Designing a minibinder for a cobalamin biosynthesis protein from Acetobacter

Target sequence: MKFYRTIAGLGWNSHATAEQAVHIVQEMMCHYGVVNLTCLAVPAFKTSRQLAGDVAARLDVPLCWVNDAELADIQPLCLTYSDVARRLTGFASVAEGCALVAAGAEAQLYGPGQKHGGIVCALAGGKKA

Starting binder: GSYDGVSFEKAEEAVLKFVKEVAEQPEEERKRIMGSVNRVTIEGKKFYLQILPAEPVDGRKAFKVKLVAVGKKTEPLYFNPILN

All structures and binding effects here are computed predictions, not measurements.

1. Will the target be bound less tightly after the binder substitution Y78E? Prediction: no, more tightly. Neither side chain at this strand 4 position keeps contact with the target. Elsewhere, binder R32 and Q50 gain hydrogen bonds to target Q108 and L77, respectively, and binder K66 settles against L77, while binder S36 loses its bond to target E106. The benefit appears indirect. Y78E becomes the baseline for further substitutions.

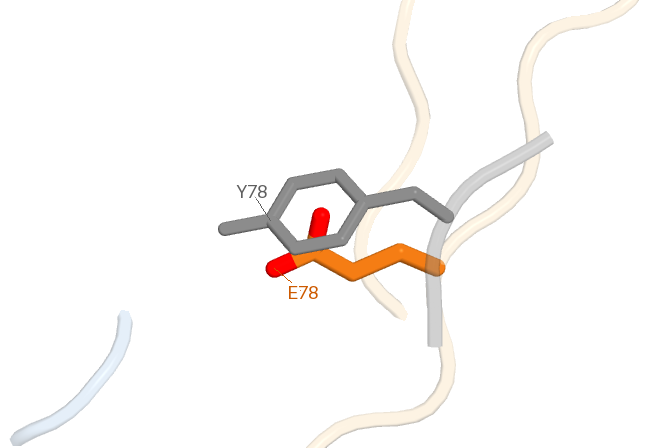
Y78E, with the old side chain gray and the new one orange; target residues, otherwise blue, are too distant to appear. The close-ups each come from a single predicted structure, whose polar contacts are dashed; the description keeps to bonds found in a majority of the models.

2. Is the G35I/L52I/V70I variant a stronger binder? Prediction: yes, stronger. On strand 1, G35 only grazes target A107 and Q108, whereas I35 packs against target L79 and L109 and forms a backbone hydrogen bond with L109. Isoleucine favors strands and offers these leucines a nonpolar partner, which may explain the gain, though its effect is not isolated. Position 52 on strand 2 still has no lasting contact, and loop position 70 still just brushes target D73. The binder shifts, bringing its I33 against target F3 and Q108 and breaking the salt bridge between its R32 and target E106. All three substitutions join the baseline.

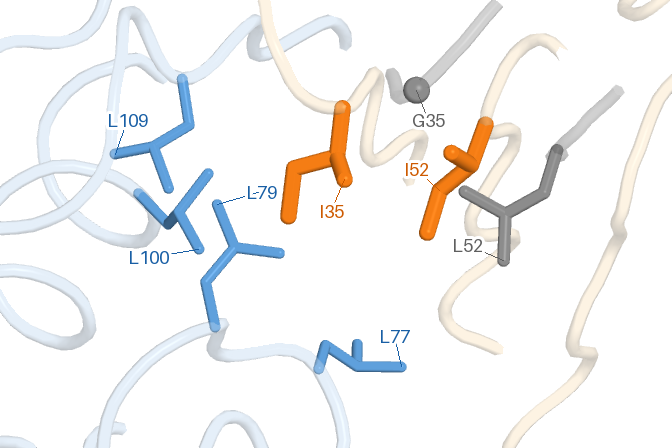
G35I and L52I, with target L77, L79, L100 and L109.

3. Which tag fits N38Y/I70R: better, worse or tie? Prediction: worse. Y38 on strand 1 rests against target E106, as N38 does. R70, like I70, only skims target D73, forming no salt bridge despite their opposite charges. Binder M34 also loses its packing against target Y110. The larger side chains seem to add nothing to offset that loss, and the baseline stays.

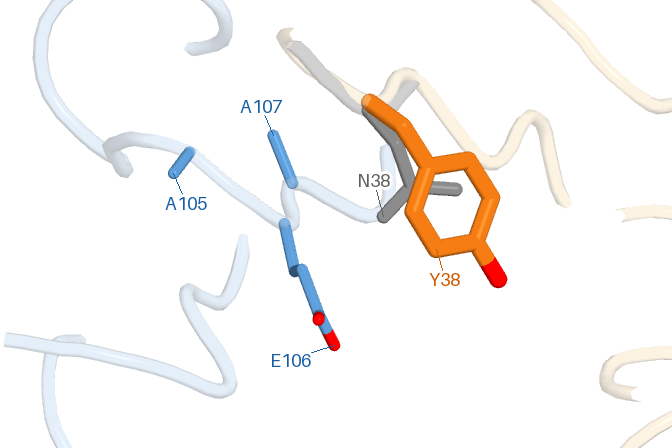
N38Y, with target A105, E106 and A107.

4. Say we engineer M34I into the binder: gain, loss or no real change in binding? Prediction: a large loss. Both side chains at this strand 1 position pack against target L79, Y110 and G111, but I34 lacks methionine's backbone hydrogen bond to target L109. Binder I33 gains contact with target M1. Branching near the backbone may disturb strand pairing in this particular sequence, although the contacts hardly explain so large a drop. The variant is set aside.

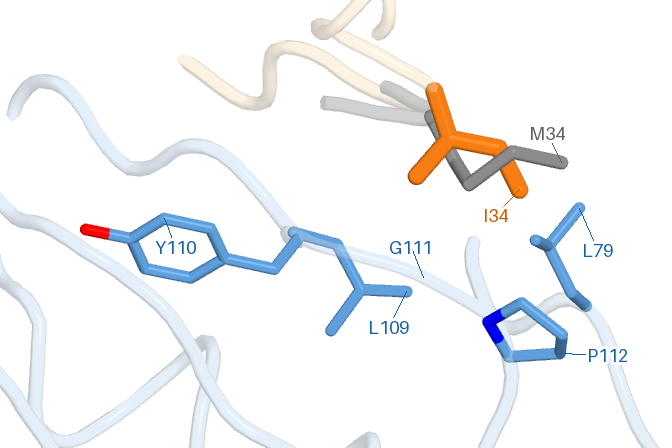
M34I, with target L79, L109, Y110, G111 and P112.

5. What does E29D/V37E/R39E do to affinity for the target? Prediction: reduces it sharply, leaving no reliable placement for the binder. In the baseline, E29 on helix 2 hardly reaches target M1, but the two strand 1 residues are closely engaged. V37 packs against target L77 and L100 and pairs backbones with A107. R39 lies against target G104 and A105, hydrogen bonding to the backbones of V101 and A105. Placing a charge among leucines and reversing another near backbone carbonyls are both plausible causes. The baseline stands.

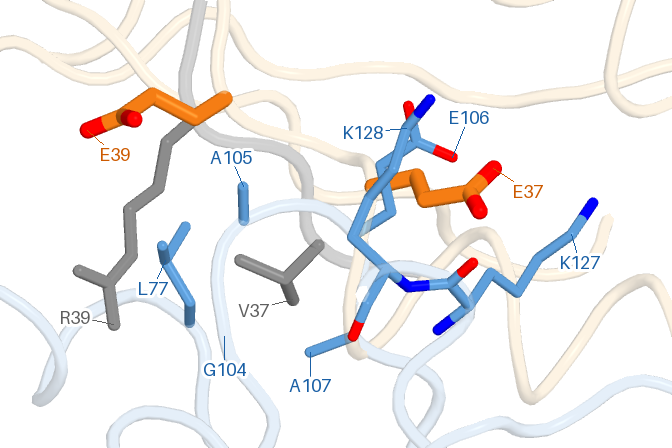
V37E and R39E laid onto the baseline pose, with target residues including L77, G104, A105, E106 and A107.

6. Will the target be bound less tightly after A11I/M34I? Prediction: no, more tightly. I34 gives up methionine's packing and backbone hydrogen bond, only brushing target L79, L109, Y110 and G111, while binder V68 gains packing against target P76. The sole difference from trial 4 is A11I, on helix 1, where neither residue holds a target contact. It may act through the binder's own fold, but the contacts do not explain the reversal. Both substitutions enter the baseline.

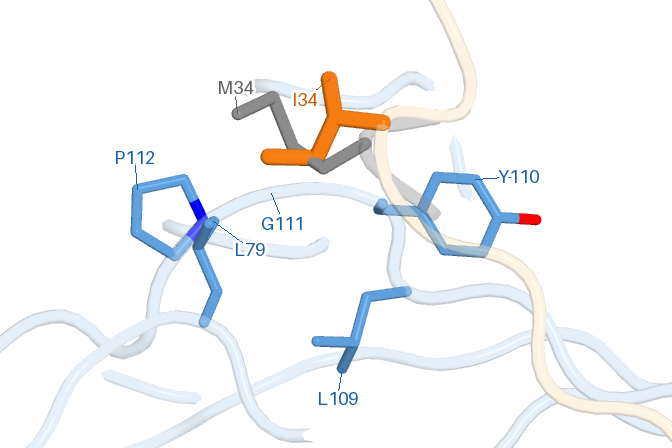
M34I, with target L79 and L109 through P112.

7. Is the V37A/K66R variant a stronger binder? Prediction: no, it is far weaker, and its position on the target is uncertain. Alanine is probably too small to fill valine's space beside target L77 and L100. On strand 3, K66 hydrogen bonds to the backbone of target P76 and leans on L77; arginine keeps the charge, but its broader tip may fit poorly. Either could be responsible, and neither is kept.

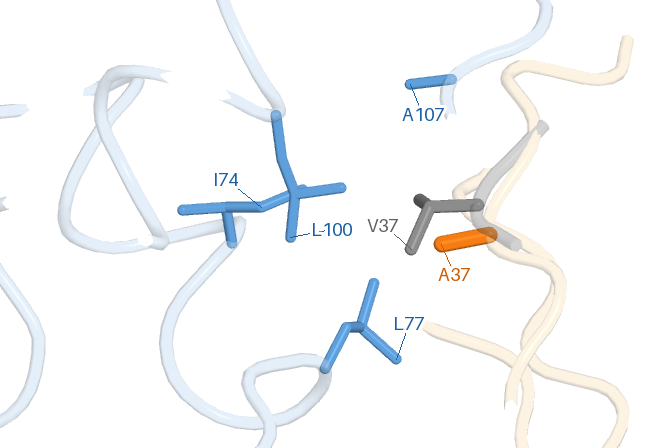
V37A laid onto the baseline pose, with target I74, L77, L100 and A107.

8. Is R39L/I70A, together with R30E, best tagged better, worse or tie? Prediction: much worse, with no dependable bound arrangement. In the baseline, R30 on helix 2 has no lasting target contact and I70 only grazes target D73. That makes R39L the natural suspect, since a leucine side chain cannot hydrogen bond to the backbone of target V101, but the three effects are not separated. The baseline is unchanged.

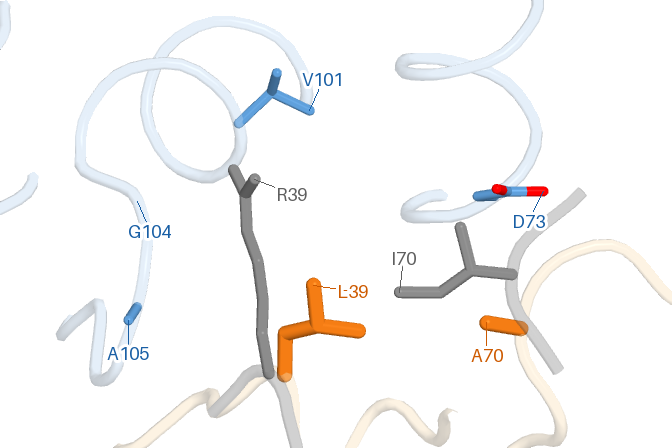
R39L and I70A, with target D73, V101, G104 and A105.

9. Suppose we build in L83I: gain, loss or no real change in binding? Prediction: loss. This loop position near the binder's C-terminus makes no persistent target contact with either side chain, so the contacts offer no explanation. L83 stays.

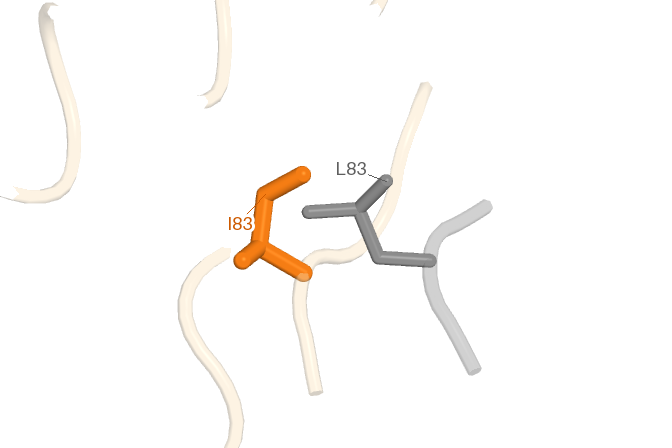
L83I, with no target residue near enough to draw.

10. What happens to affinity with R32V/V37A/R39Y? Prediction: it falls steeply, and the binder cannot be placed with confidence. R32 on helix 2 has no steady target contact in the baseline. As in trial 7, A37 offers less nonpolar surface to target L77 and L100, and a rigid tyrosine may not follow arginine's path past target G104 and A105 to V101. The strand 1 changes are the likelier causes, though neither is tested alone. None is retained.

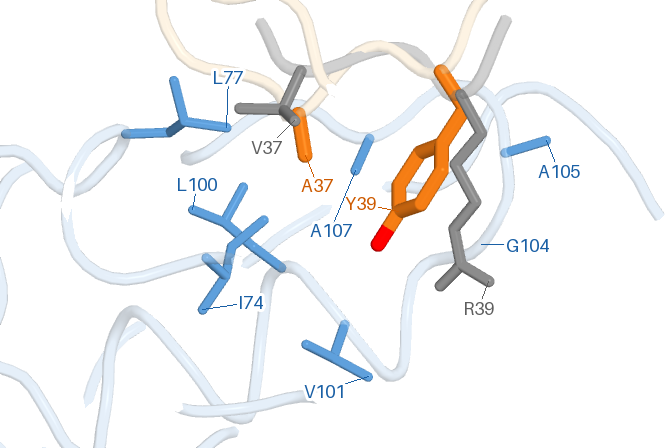
V37A and R39Y laid onto the baseline pose, with target residues including L77, L100, V101, G104 and A105.

11. Will the target be held less tightly after E29Y/Q50I/V68M? Prediction: yes, far less tightly, and no trustworthy complex emerges. Q50 on strand 2 packs against target L77 and hydrogen bonds to its backbone, a bond isoleucine's side chain cannot make. V68 on strand 3 sits against target P76 and L77, where a longer methionine might be crowded. E29 has no regular target contact to lose. The blame cannot be divided, and the baseline holds.

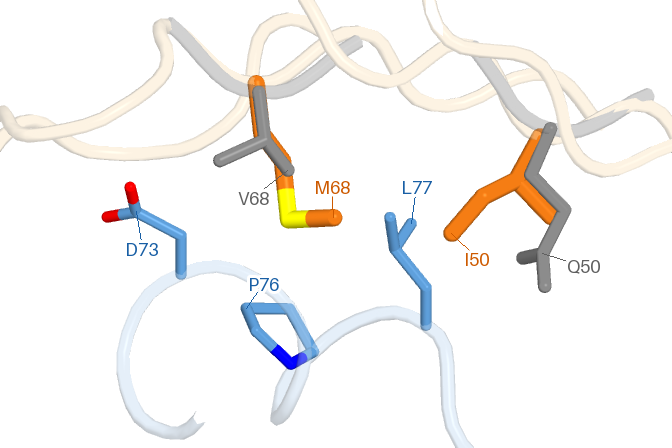
Q50I and V68M laid onto the baseline pose, with target D73, P76 and L77.

12. Does Y48Q make a stronger binder? Prediction: no, a much weaker one, without a well-defined binding position. Y48 on strand 2 lies against D73, I74 and L77 on a helical stretch of the target. Glutamine is smaller, more polar and more flexible, so it probably cannot replace the ring's broad packing surface. Y48 remains.

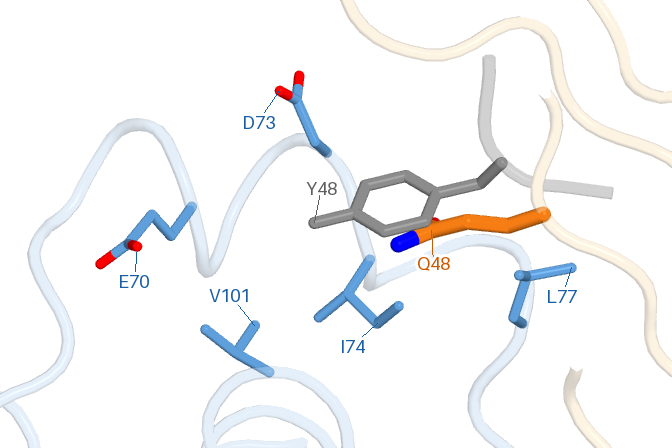
Y48Q, with target E70, D73, I74, L77 and V101.

13. How would you tag Y48W: better, worse or tie? Prediction: far worse, again with no reliable placement. Tryptophan is aromatic too, but it is bulkier and lacks tyrosine's hydroxyl. Together with trial 12, this suggests that the patch at target D73, I74 and L77 selects for tyrosine's particular size and shape. The baseline keeps Y48.

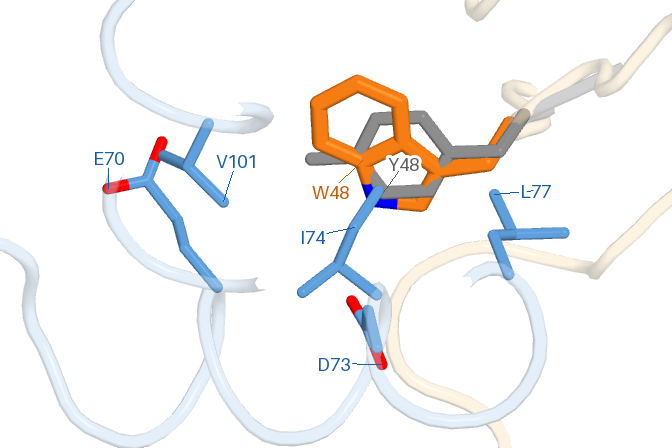
Y48W, with target E70, D73, I74, L77 and V101.

14. Say we introduce I34L/R39E/A69L: gain, loss or no real change in binding? Prediction: a large loss, with the bound geometry unresolved. In the baseline, I34 touches the target only lightly, as does A69 on strand 3, near target D73. R39 has more to lose: glutamate's side chain cannot donate a hydrogen bond to target V101, and nearby E106 might repel it. The two new leucines may also contribute. All three are dropped.

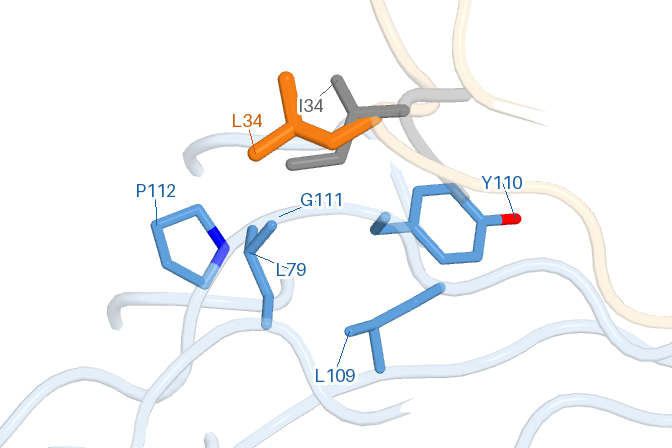
I34L, with target L79, L109, Y110, G111 and P112.

15. What does E29D/I35L do to affinity? Prediction: reduces it. Unlike E29, D29 touches target M1 and hydrogen bonds to its backbone. L35 keeps the packing and backbone bond with target L109 but trades C78 for L79. Binder I33 and I34 also gain packing around target L109. These added contacts do not account for the decline; perhaps leucine supports the strand less well than isoleucine. The baseline stays.

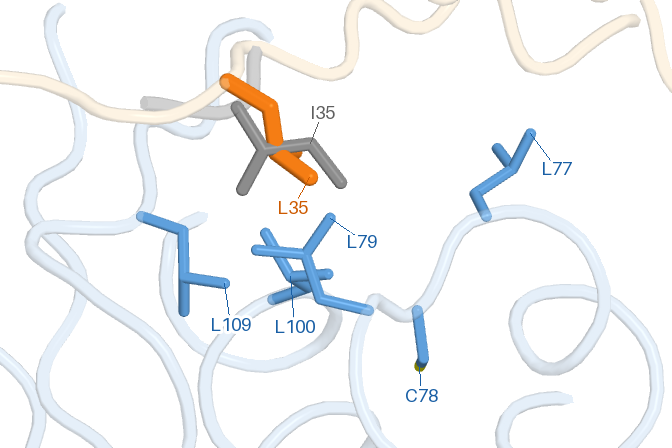
I35L, with target L77, C78, L79, L100 and L109.

16. Will the target be bound less tightly after E29W/I35V? Prediction: yes, much less tightly. W29 makes new contacts with target M1 and Q108, while V35 stays paired with target L109 and exchanges C78 for L79. Binder S36 loses its hydrogen bond to target Q108, and binder R39 loses both its packing and its backbone bond with target A105. The bulky tryptophan, the shorter valine or both may loosen strand 1. Neither is adopted.

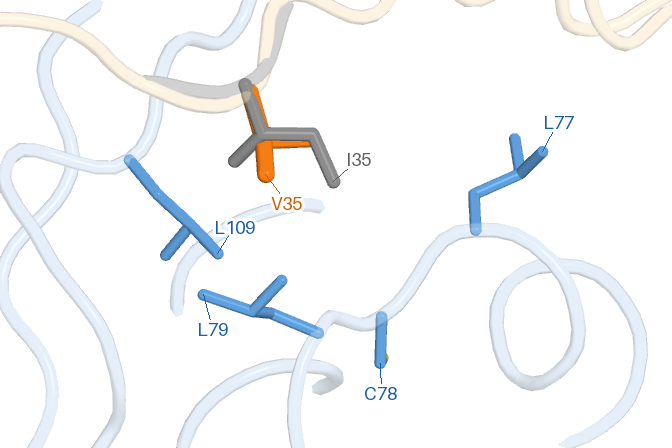
I35V, with target L77, C78, L79 and L109.

The best design comes from trial 6, carries A11I/M34I/G35I/L52I/V70I/Y78E, and is predicted to bind far better than the starting binder.

Final sequence: GSYDGVSFEKIEEAVLKFVKEVAEQPEEERKRIIISVNRVTIEGKKFYLQIIPAEPVDGRKAFKVKLVAIGKKTEPLEFNPILN

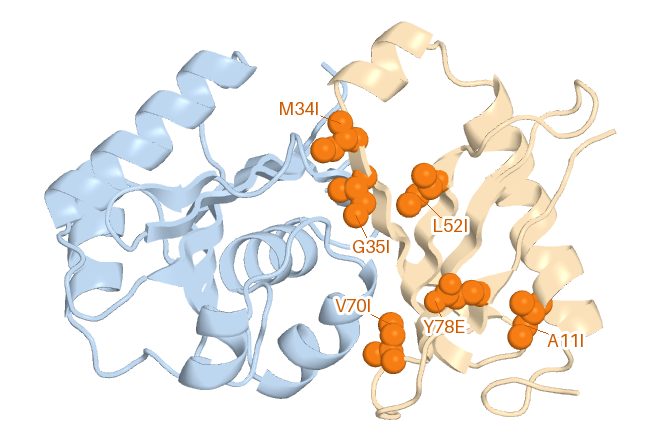
The final complex, with the target pale blue, the binder pale orange and side chains that differ from the start as orange spheres.

The predictions favor a binder strand whose positions 35, 37 and 39 pair backbones with target L109, A107 and A105. The preferred side chains are isoleucine at 35, a compact nonpolar valine at 37, and arginine at 39 to reach the backbone of target V101, though all three preferences come from combined substitutions. Against the target's helical patch from D73 to L77, they favor tyrosine at binder position 48, hydrogen bond donors at 50 and 66 (glutamine and lysine), and valine at 68.

They argue against replacing binder Y48 with glutamine or tryptophan, shrinking or charging V37, or exchanging R39 for an acidic, aliphatic or aromatic residue. Extra contacts near target M1 bring no net predicted benefit in these variants, and binder positions away from the interface, such as 11, 78 and 83, should not be assumed neutral.